# An antibody interface with the Gnk2-homologous domain of receptor-like kinase 31

A proline just beyond the end of a strand marks this site on the Gnk2-homologous domain of putative cysteine-rich receptor-like protein kinase 31 from Arabidopsis thaliana. Around it lie hydrophobic strand residues and polar loops. The binder is an antibody Fv, numbered sequentially along each chain. All structures and binding effects are computed, not measured.

Target sequence: QKCGESVFFRPNGNYDTNRRLVLSTLASNVSSQNNRFYNVSVGEGAGRIYALGLCIPGSDPRVCSDCIQLASQGLLQTCPNQTDSFYWTGDNADKTLCFVRYSNNSF

Starting antibody: VH: EVQLVQSGAEVKKPGASVKVSCKASGYLSTVDTIHWVRQAPGQGLEWIGGILLIIDKGYYRRKFQGRVTMTADTSTSTVYMELSSLRSEDTAVYYCARWILSQENPINGLDYWGQGTLVTVSS VL: DVQVTQSPSSLSASVGDRVTITCRSSQSFTYSDSSIYFSWYLHKPGKAPQLLIYDASKRASGVPDRFSGSGSGTDFTLTISSLQPEDFATYYCLQTAVTSFTFGQGTKVEIK

Modelled complex:
């Protein structure tokens, strides 16, 4: 995983509220996609967040959902106030790999 | 449009390793995956594995686990597949192919393929 | 691994004939969201494989409308409605709903 190093948000402000909202729903949104890919933007102005979640093609929906949930929780715990952060996790590559990123800039 | 251009043919002895490159010309999104497929003489197509470019991590068919490593160099838009402990049955044409991960225009298939790289394993 | 059995292994046909190729999967690949991860490829010696059909029934860009796909559950079909001389090739199906993707063994189509 990696937390951004240069731009920070106020905890519990609009950006953080939107970040928590997106990360709380990402697992179901990614795993329900046929290609296991979901991107979204939420909020406006300084509160706007862009987020992306994905699992490798052919991932079991439940395994993908669990992977994204773990990565999203990892981001909340590891990157408490960074505006651009990502996390990936998965078992030795042959069951699933998943990736979660959020940023204040479109990517 | 993406073109995938692979490195040239290789001749190897049993027990050696081979590293085949696959360079993308044109746009290749970091959220795409690149897959490797081979065809041995007189045989059909066989999927080897894929690599998730955004994190530079490969995922492999079980029979190749431990012998194959896929890596990416995003600065040069190049993916590599290395196959070790070569055997005569690894003689094949090796293809790279793109799988696009996009919400906007999903194509659930391998839409662009490299030209193939012949790897010959002989004593 | 999911087994995919393709038939026939070879066939001969005349220009203008309707050709049907089938694949059967050892397990079903339907999700509740109606996604189908089954695709068809054309392969000629010395050339790269070419995607023909994805999502069981959708033609890839530039693929002539004589090619069509259908199927659900475990049974999938590629149809060439009027065979042309350039359709001499080997055809493969691929399942991509379960990691460790699986090709069928191929169908060689020869023009009489």
């Amino acid at each position: 995983q990696k937390c951004g190093e240069s731009v920070f948000f106020r905890p519990n402000g609009n950006y953080d509220t939107n970040r928590r909202l997106v990360l709380s729903t990402l697992a179901s949104n990614v795993s329900s996609q046929n290609n296991r890919f979901y991107n979204v933007s939420v909020g406006e102005g300084a509160g706007r967040i862009y987020a992306l979640g994905l699992c490798i093609p052919g991932s079991d929906p439940r395994v993908c959902s669990d992977c994204i949930q773990l990565a999203s929780q990892g981001l909340l715990q590891t990157c408490p106030n960074q505006t651009d952060s990502f996390y990936w996790t998965g078992d030795n590559a042959d069951k699933t790999l998943c990736f979660v990123r959020y940023s204040n800039n479109s990517f | 449009e993406v073109q995938l251009v692979q490195s040239g043919a290789e001749v190897k002895k049993p027990g050696a390793s081979v590293k085949v490159s696959c360079k993308a010309s044109g746009y290749l999104s970091t959220v795409d995956t690149i897959h490797w497929v081979r065809q041995a003489p007189g045989q059909g197509l066989e999927w080897i594995g894929g690599i998730l470019l955004i994190i530079d991590k490969g995922y492999y068919r079980r029979k190749f686990q431990g012998r194959v490593t896929m890596t990416a160099d995003t600065s040069t838009s190049t993916v590599y597949m290395e196959l070790s402990s070569l055997r005569s049955e690894d003689t094949a044409v090796y293809y790279c192919a793109r799988w696009i991960l996009s919400q906007e225009n999903p194509i659930n298939g391998l839409d662009y393929w490299g030209q193939g790289t012949l790897v010959t394993v002989s004593s | 691994d999911v087994q995919v059995t393709q038939s026939p292994s070879s066939l001969s046909a005349s220009v203008g004939d309707r050709v049907t190729i089938t694949c059967r999967s050892s397990q079903s690949f339907t999700y509740s969201d109606s996604s189908i991860y089954f695709s068809w490829y054309l392969h000629k010696p010395g050339k790269a494989p070419q995607l023909l059909i994805y999502d069981a029934s959708k033609r890839a860009s530039g693929v002539p409308d004589r090619f069509s796909g259908s199927g659900s559950g475990t049974d999938f079909t590629l149809t060439i409605s009027s065979l042309q001389p350039e359709d001499f090739a080997t055809y493969y199906c691929l399942q991509t709903a379960v990691t460790s993707f699986t090709f069928g063994q191929g169908t060689k189509v020869e023009i009489k």

Initially, heavy-chain Thr33 and Trp99 and light-chain Phe101 surround that proline, target Pro57. Each mutant is built on and compared with the reference, the best design so far, and its mutations persist only if it becomes the new reference.

## The surroundings of target Pro57

With serine in place of heavy-chain Asp32 and tyrosine in place of heavy-chain Trp99, the predicted interface is likely better than the starting one. Position 32, in CDR-H1, makes no steady contact either way, and the CDR-H3 tyrosine only grazes target Pro57, where tryptophan packs. These contacts do not explain the gain. The mutant becomes the reference.

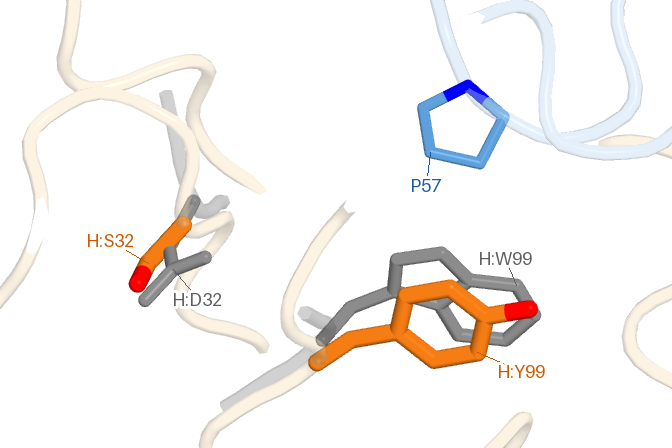
Tyrosine in place of heavy-chain Trp99 and serine in place of heavy-chain Asp32, with old side chains gray, new ones orange and target Pro57 blue. Only one of the repeated predictions is pictured each time, with dashes for its possible hydrogen bonds; the text follows the consensus of the predictions, so the two can differ.

Phenylalanine in place of heavy-chain Leu101, with isoleucine in place of both light-chain Phe29 and Thr96, pushes predicted binding sharply upward. The leucine touches target Phe37 and Pro57; in a shifted pose, the phenylalanine also reaches Leu54, Cys55 and Ile56. Light-chain Ile96 gains contact with target Pro57, while position 29 stays off the interface. Fuller burial of this hydrophobic patch plausibly helps, although no mutation is isolated. All three are carried forward.

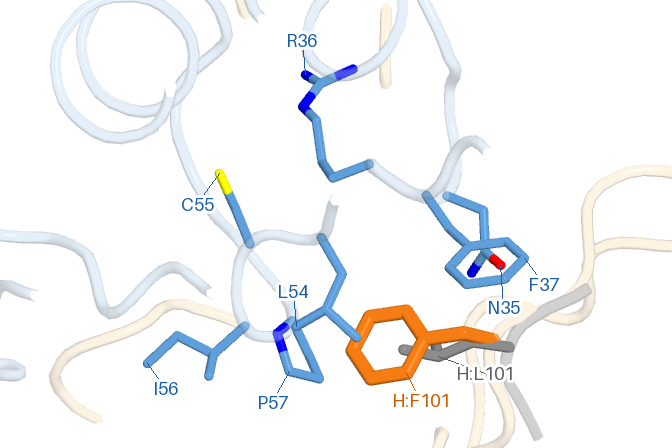
Phenylalanine in place of heavy-chain Leu101, with target Phe37 and Leu54 through Pro57.

The mutant with isoleucine in place of heavy-chain Leu52 and tryptophan in place of light-chain Val98 is predicted to bind worse. In CDR-H2, isoleucine keeps target Ile56 and Leu97 but loses Leu54, perhaps because it branches nearer the backbone. In CDR-L3, tryptophan keeps target Lys95 and gains a backbone hydrogen bond to Gly58, but gives up Ile56, Ser59 and Thr96.

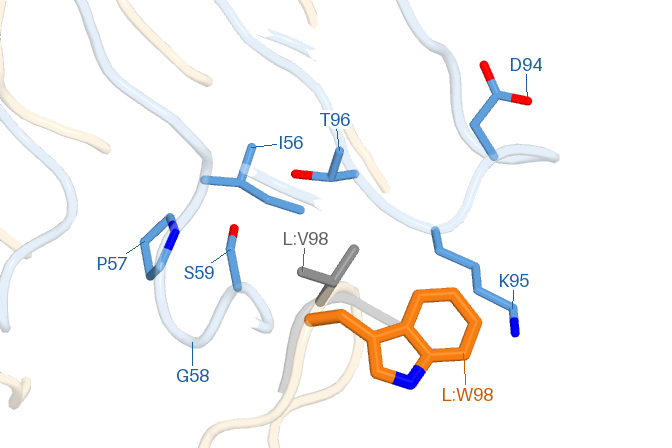
Tryptophan in place of light-chain Val98, with target Ile56 through Ser59 and Asp94 through Thr96.

## CDR-H3, CDR-L3 and the target loops

According to the structural model, tryptophan in place of heavy-chain Tyr99 with glycine in place of heavy-chain Gln103 decreases binding. Tryptophan still meets target Pro57 but lacks tyrosine's hydrogen bond to Asn35. Glycine bonds to target Asn35 through its backbone, yet has no side chain to reproduce glutamine's packing against target Phe37 and Tyr38 or its bond to the Asn39 backbone.

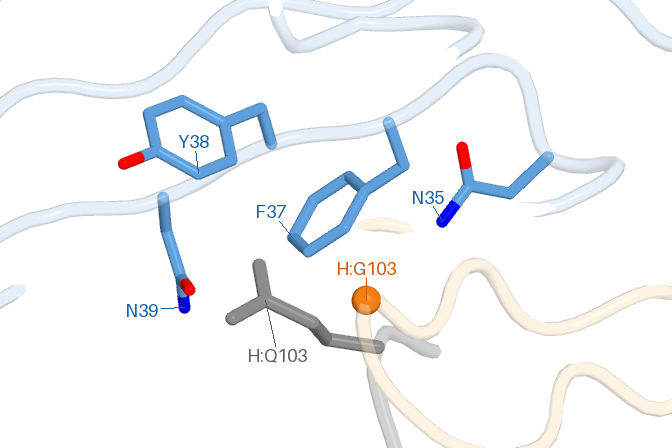
Glycine in place of heavy-chain Gln103, with target Asn35, Phe37, Tyr38 and Asn39.

For leucine in place of heavy-chain Tyr99 and histidine in place of heavy-chain Asn108, the predicted interface is far worse than that of the reference. Leucine retains target Pro57 without bonding to Asn35, and histidine bonds to target Asn35 but no longer Asn34. The pose shifts and heavy-chain Phe101 leaves target Phe37, Leu54 and Cys55, suggesting that these neighbours help position CDR-H3.

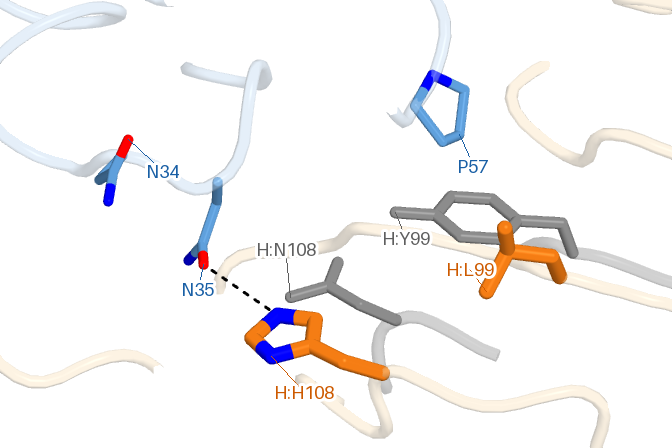
Leucine in place of heavy-chain Tyr99 and histidine in place of heavy-chain Asn108, with target Asn34, Asn35 and Pro57.

Tyrosine in place of light-chain Ala97 and alanine in place of light-chain Val98 nudge predicted binding slightly upward. Position 97 remains marginal. Alanine surrenders valine's packing on target Ile56, Ser59, Lys95 and Thr96, but both it and light-chain Thr99 now form backbone hydrogen bonds with target Gly58. A smaller side chain may let the backbones approach. Heavy-chain Tyr99 loses its bond to target Asn35, yet this mutant becomes the reference.

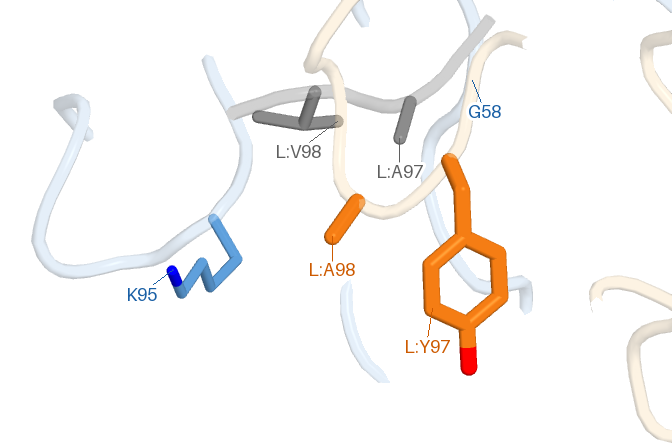
Alanine in place of light-chain Val98 and tyrosine in place of light-chain Ala97, with target Gly58 and Lys95 and the old binder overlaid on the new pose.

The heavy-chain mutant with asparagine in place of Val31, tyrosine in place of Phe101 and aspartate in place of Gln103 is expected to bind far worse. In an altered pose, asparagine only brushes valine's partner, target Phe37. Tyrosine meets target Asn35 and keeps just Pro57 of the hydrophobic patch, while aspartate exchanges target Phe37 and Asn39 for Asn34. Added polarity probably suits this patch poorly.

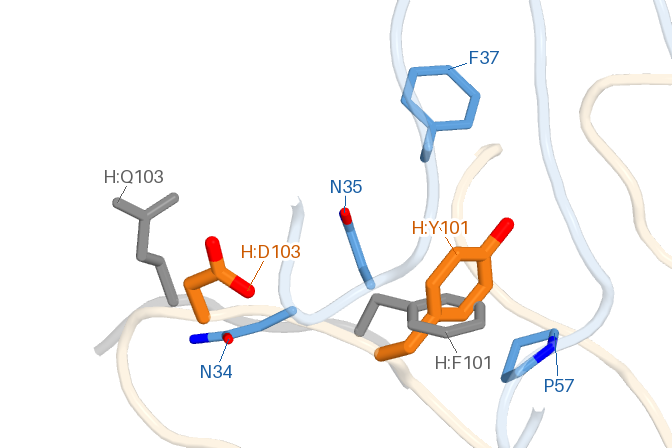
Tyrosine in place of heavy-chain Phe101 and aspartate in place of heavy-chain Gln103, with target Asn34, Asn35, Phe37 and Pro57 and the old binder overlaid on the new pose.

In the model, asparagine in place of heavy-chain Ile107, with tyrosine in place of both light-chain Asp33 and Ile96, decreases binding. Position 107 loses a faint contact with target Asn35, and light-chain Tyr96 touches target Pro57 as well as Gly58. The likelier cost lies in CDR-L1, where aspartate's salt bridge to target Arg36 and its packing on Pro61 both disappear.

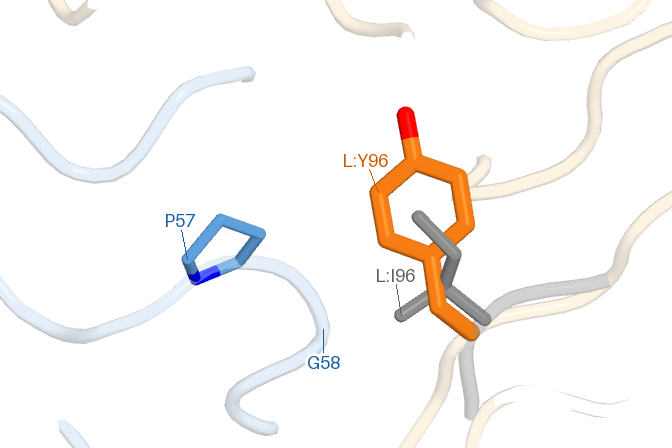
Tyrosine in place of light-chain Ile96, with target Pro57 and Gly58.

## The strand face and its polar border

With methionine in place of heavy-chain Leu52 and serine in place of light-chain Tyr97, the predicted interface is likely worse than that of the reference. Methionine, like isoleucine, retains target Ile56 and Leu97 but misses Leu54, which suggests that leucine's shape matters. Serine remains peripheral, although neighbouring light-chain Ala98 loses its backbone bond to target Gly58.

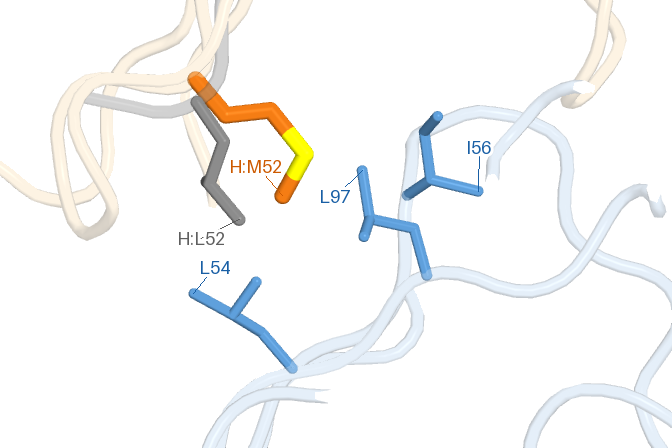
Methionine in place of heavy-chain Leu52, with target Leu54, Ile56 and Leu97.

Tyrosine in place of heavy-chain Asn108 and glutamate in place of light-chain Ser35 push computed binding downward. Tyrosine merely rests against target Asn35, whereas asparagine bonds to both Asn34 and Asn35. Glutamate trades serine's bond to target Asn34 for a salt bridge with Arg36. The new charge pair apparently cannot offset the disrupted hydrogen bonding.

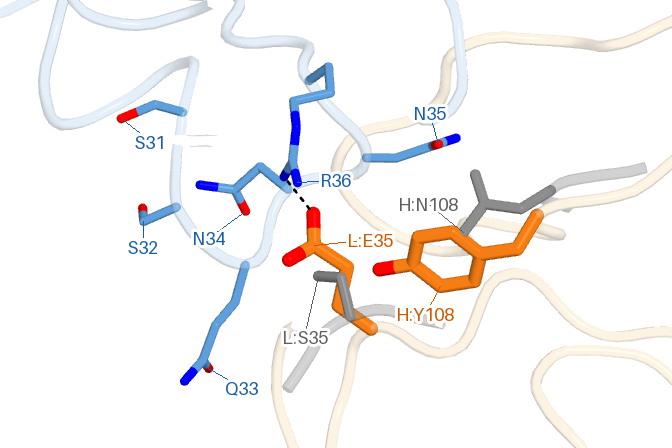
Glutamate in place of light-chain Ser35 and tyrosine in place of heavy-chain Asn108, with target Ser31 through Arg36.

The mutant with valine in place of heavy-chain Ile54 and tyrosine in place of heavy-chain Asn105 is predicted to bind about equally. The shorter valine still reaches target Phe99, and neither residue at position 105 engages the target steadily. The reference is unchanged.

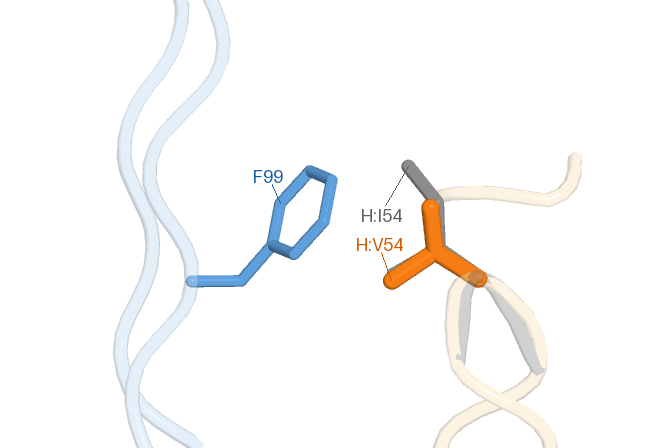
Valine in place of heavy-chain Ile54, with target Phe99.

According to the model, proline in place of heavy-chain Ile100, methionine in place of heavy-chain Phe101 and leucine in place of light-chain Ile96 leave binding essentially unaffected. Proline loses only a glancing contact with target Asn35. Methionine covers less than phenylalanine but holds target Phe37 and Pro57, while leucine adds target Pro57 to Gly58. A flexible hydrophobic residue at 101 thus seems adequate in this combination. The reference stands.

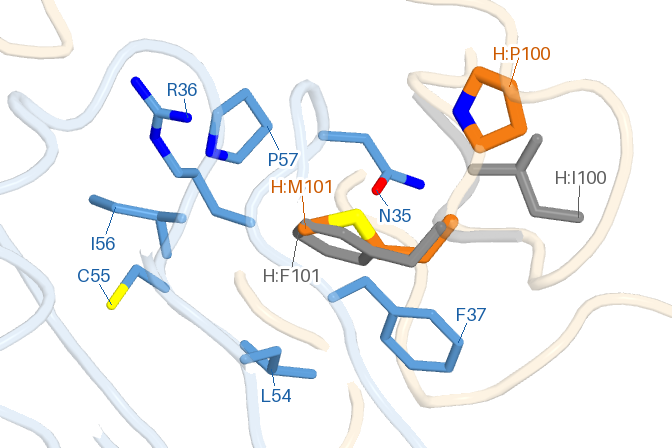
Methionine in place of heavy-chain Phe101 and proline in place of heavy-chain Ile100, with target Asn35 through Phe37 and Leu54 through Pro57.

For methionine in place of heavy-chain Ile55 and tyrosine in place of heavy-chain Ser102, the computed interface is likely worse than that of the reference. Methionine preserves isoleucine's contacts with target Trp88, Leu97 and Phe99, although heavy-chain Leu52 and Lys57 lose target Leu97. Tyrosine forfeits serine's backbone bond to target Asn35, possibly because its bulk displaces the loop.

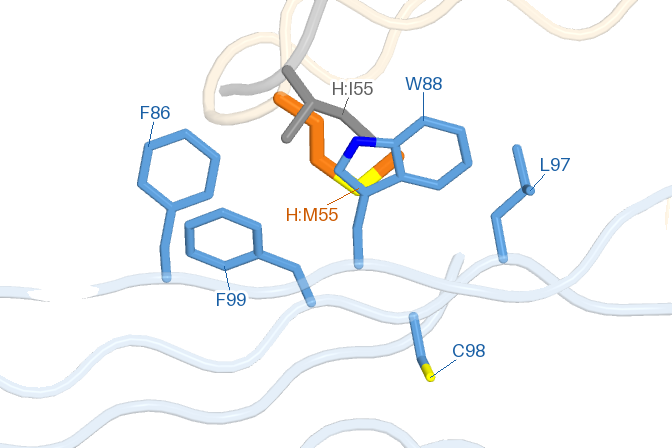
Methionine in place of heavy-chain Ile55, with target Phe86, Trp88 and Leu97 through Phe99.

## Target Phe37 and the loop from Gly58 to Pro61

Phenylalanine in place of heavy-chain Val31 and valine in place of heavy-chain Ser102 drive predicted binding downward. The ring extends beyond target Phe37 to target Leu52 and Phe107, and valine preserves the backbone bond to target Asn35. However, heavy-chain Leu52 and Lys57 again leave target Leu97, so the added bulk may compromise the fit elsewhere.

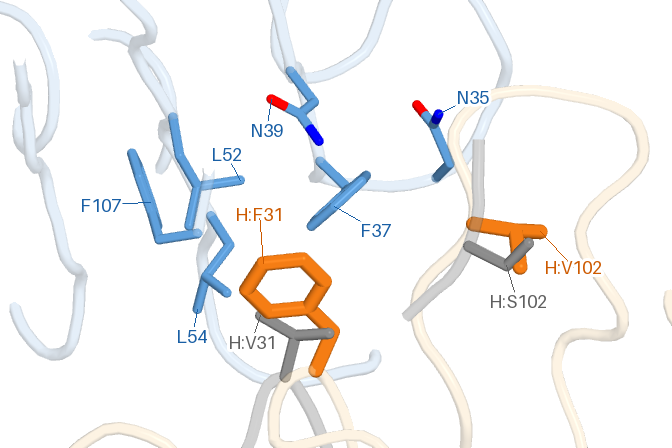
Phenylalanine in place of heavy-chain Val31 and valine in place of heavy-chain Ser102, with target Asn35, Phe37, Leu52 and Phe107.

The mutant with tryptophan in place of heavy-chain Gln103 and methionine in place of light-chain Tyr31 is expected to bind worse. Tryptophan keeps target Phe37 but bonds to the side chain of Asn39 instead of its backbone. Methionine still lies along target Gly58 through Pro61, without tyrosine's bond to the Gly58 backbone. Losing these backbone anchors may account for the decline.

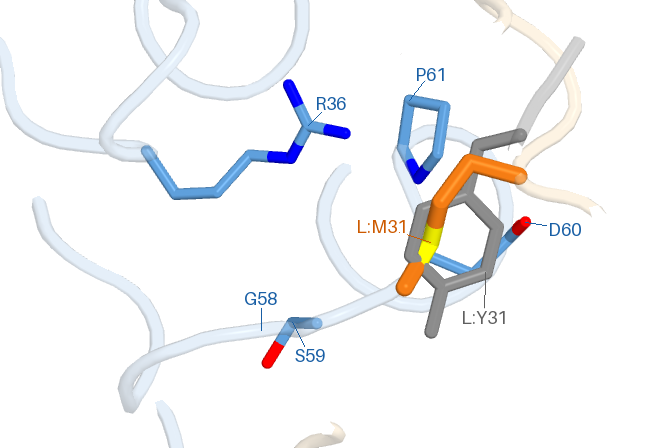
Methionine in place of light-chain Tyr31, with target Arg36 and Gly58 through Pro61.

In the structural model, methionine in place of heavy-chain Val31 and aspartate in place of heavy-chain Phe101 greatly decrease binding. As the pose changes, methionine adds target Leu54 and Pro57 to Phe37, but aspartate abandons the hydrophobic patch for a salt bridge and backbone hydrogen bond with target Arg36. A carboxylate is costly to bury, which probably explains its departure.

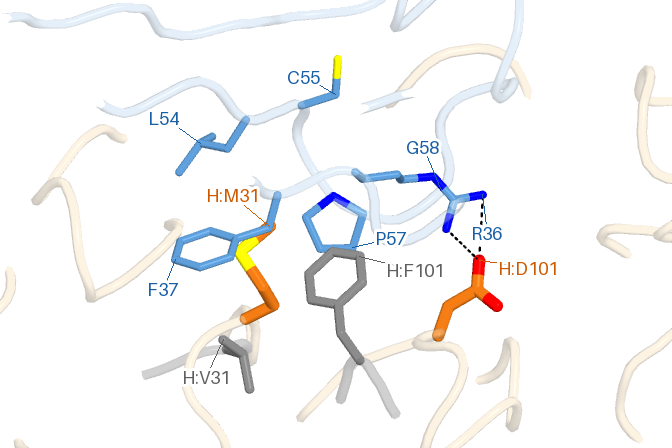
Aspartate in place of heavy-chain Phe101 and methionine in place of heavy-chain Val31, with target Arg36, Phe37, Leu54 and Pro57 and the old binder overlaid on the new pose.

With arginine in place of heavy-chain Phe101 and leucine in place of light-chain Tyr31, the predicted interface is likely worse than that of the reference. The pose moves, and arginine leaves the patch to touch target Asn34 and pair backbones with Asn35, suggesting that neither charge suits this position. Leucine retains target Asp60 and Pro61 but loses Ser59 and Gly58, including the hydrogen bond.

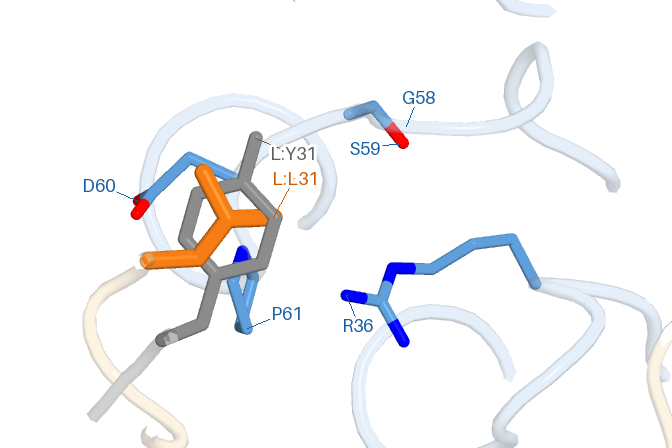
Leucine in place of light-chain Tyr31, with target Arg36 and Gly58 through Pro61.

Aspartate in place of heavy-chain Ser32, tyrosine in place of light-chain Ile36 and aspartate in place of light-chain Tyr97 scarcely move predicted binding. Position 32 remains out of contact and position 97 marginal, which may be why both tolerate charge. The tyrosine's new contact with target Asn34 brings no evident net benefit, and the reference is retained.

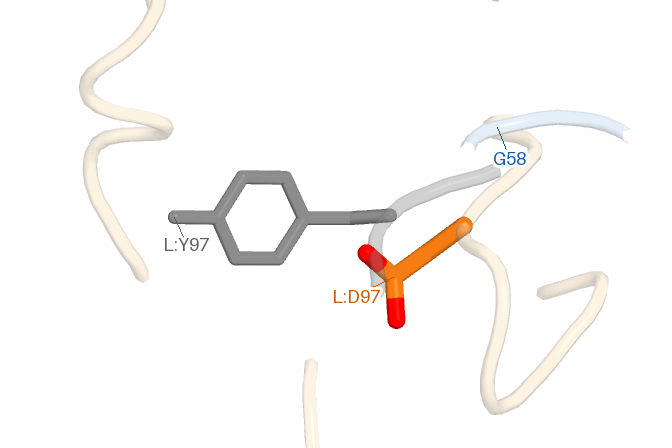
Aspartate in place of light-chain Tyr97, with target Gly58.

## The interface as a whole

The best design is the sixth mutant, predicted to bind far better than the start through a confidently modelled interface. It carries heavy-chain Ser32, Tyr99 and Phe101 and light-chain Ile29, Ile96, Tyr97 and Ala98.

Final antibody: VH: EVQLVQSGAEVKKPGASVKVSCKASGYLSTVSTIHWVRQAPGQGLEWIGGILLIIDKGYYRRKFQGRVTMTADTSTSTVYMELSSLRSEDTAVYYCARYIFSQENPINGLDYWGQGTLVTVSS VL: DVQVTQSPSSLSASVGDRVTITCRSSQSITYSDSSIYFSWYLHKPGKAPQLLIYDASKRASGVPDRFSGSGSGTDFTLTISSLQPEDFATYYCLQIYATSFTFGQGTKVEIK

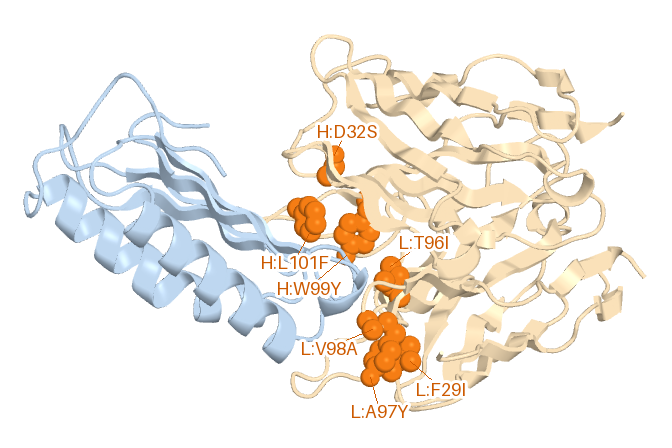
The final complex, with the target pale blue, the binder pale orange and side chains that differ from the start as orange spheres.

Because the mutations come in groups, preferences at single positions remain inferences. The predictions chiefly favor a large nonpolar residue at heavy-chain 101, phenylalanine or possibly methionine, against target Phe37 and Pro57. Across the target's strand face they favor aliphatic heavy-chain residues: valine at 31, leucine at 52, isoleucine or valine at 54 and isoleucine at 55.

Around this core, they favor heavy-chain Tyr99 beside target Pro57, heavy-chain Gln103 beside target Asn39, and compact hydrogen-bonding residues (heavy-chain Ser102 and Asn108, light-chain Ser35) facing target Asn34 and Asn35. In the light chain they also favor an acid at 33 for target Arg36, tyrosine at 31 for the target Gly58 backbone and, more tentatively, a small residue at 98. They disfavor polar or charged side chains on the hydrophobic patch, extra bulk at heavy-chain 102 and 108, and exchanges that sacrifice the light chain's polar anchors.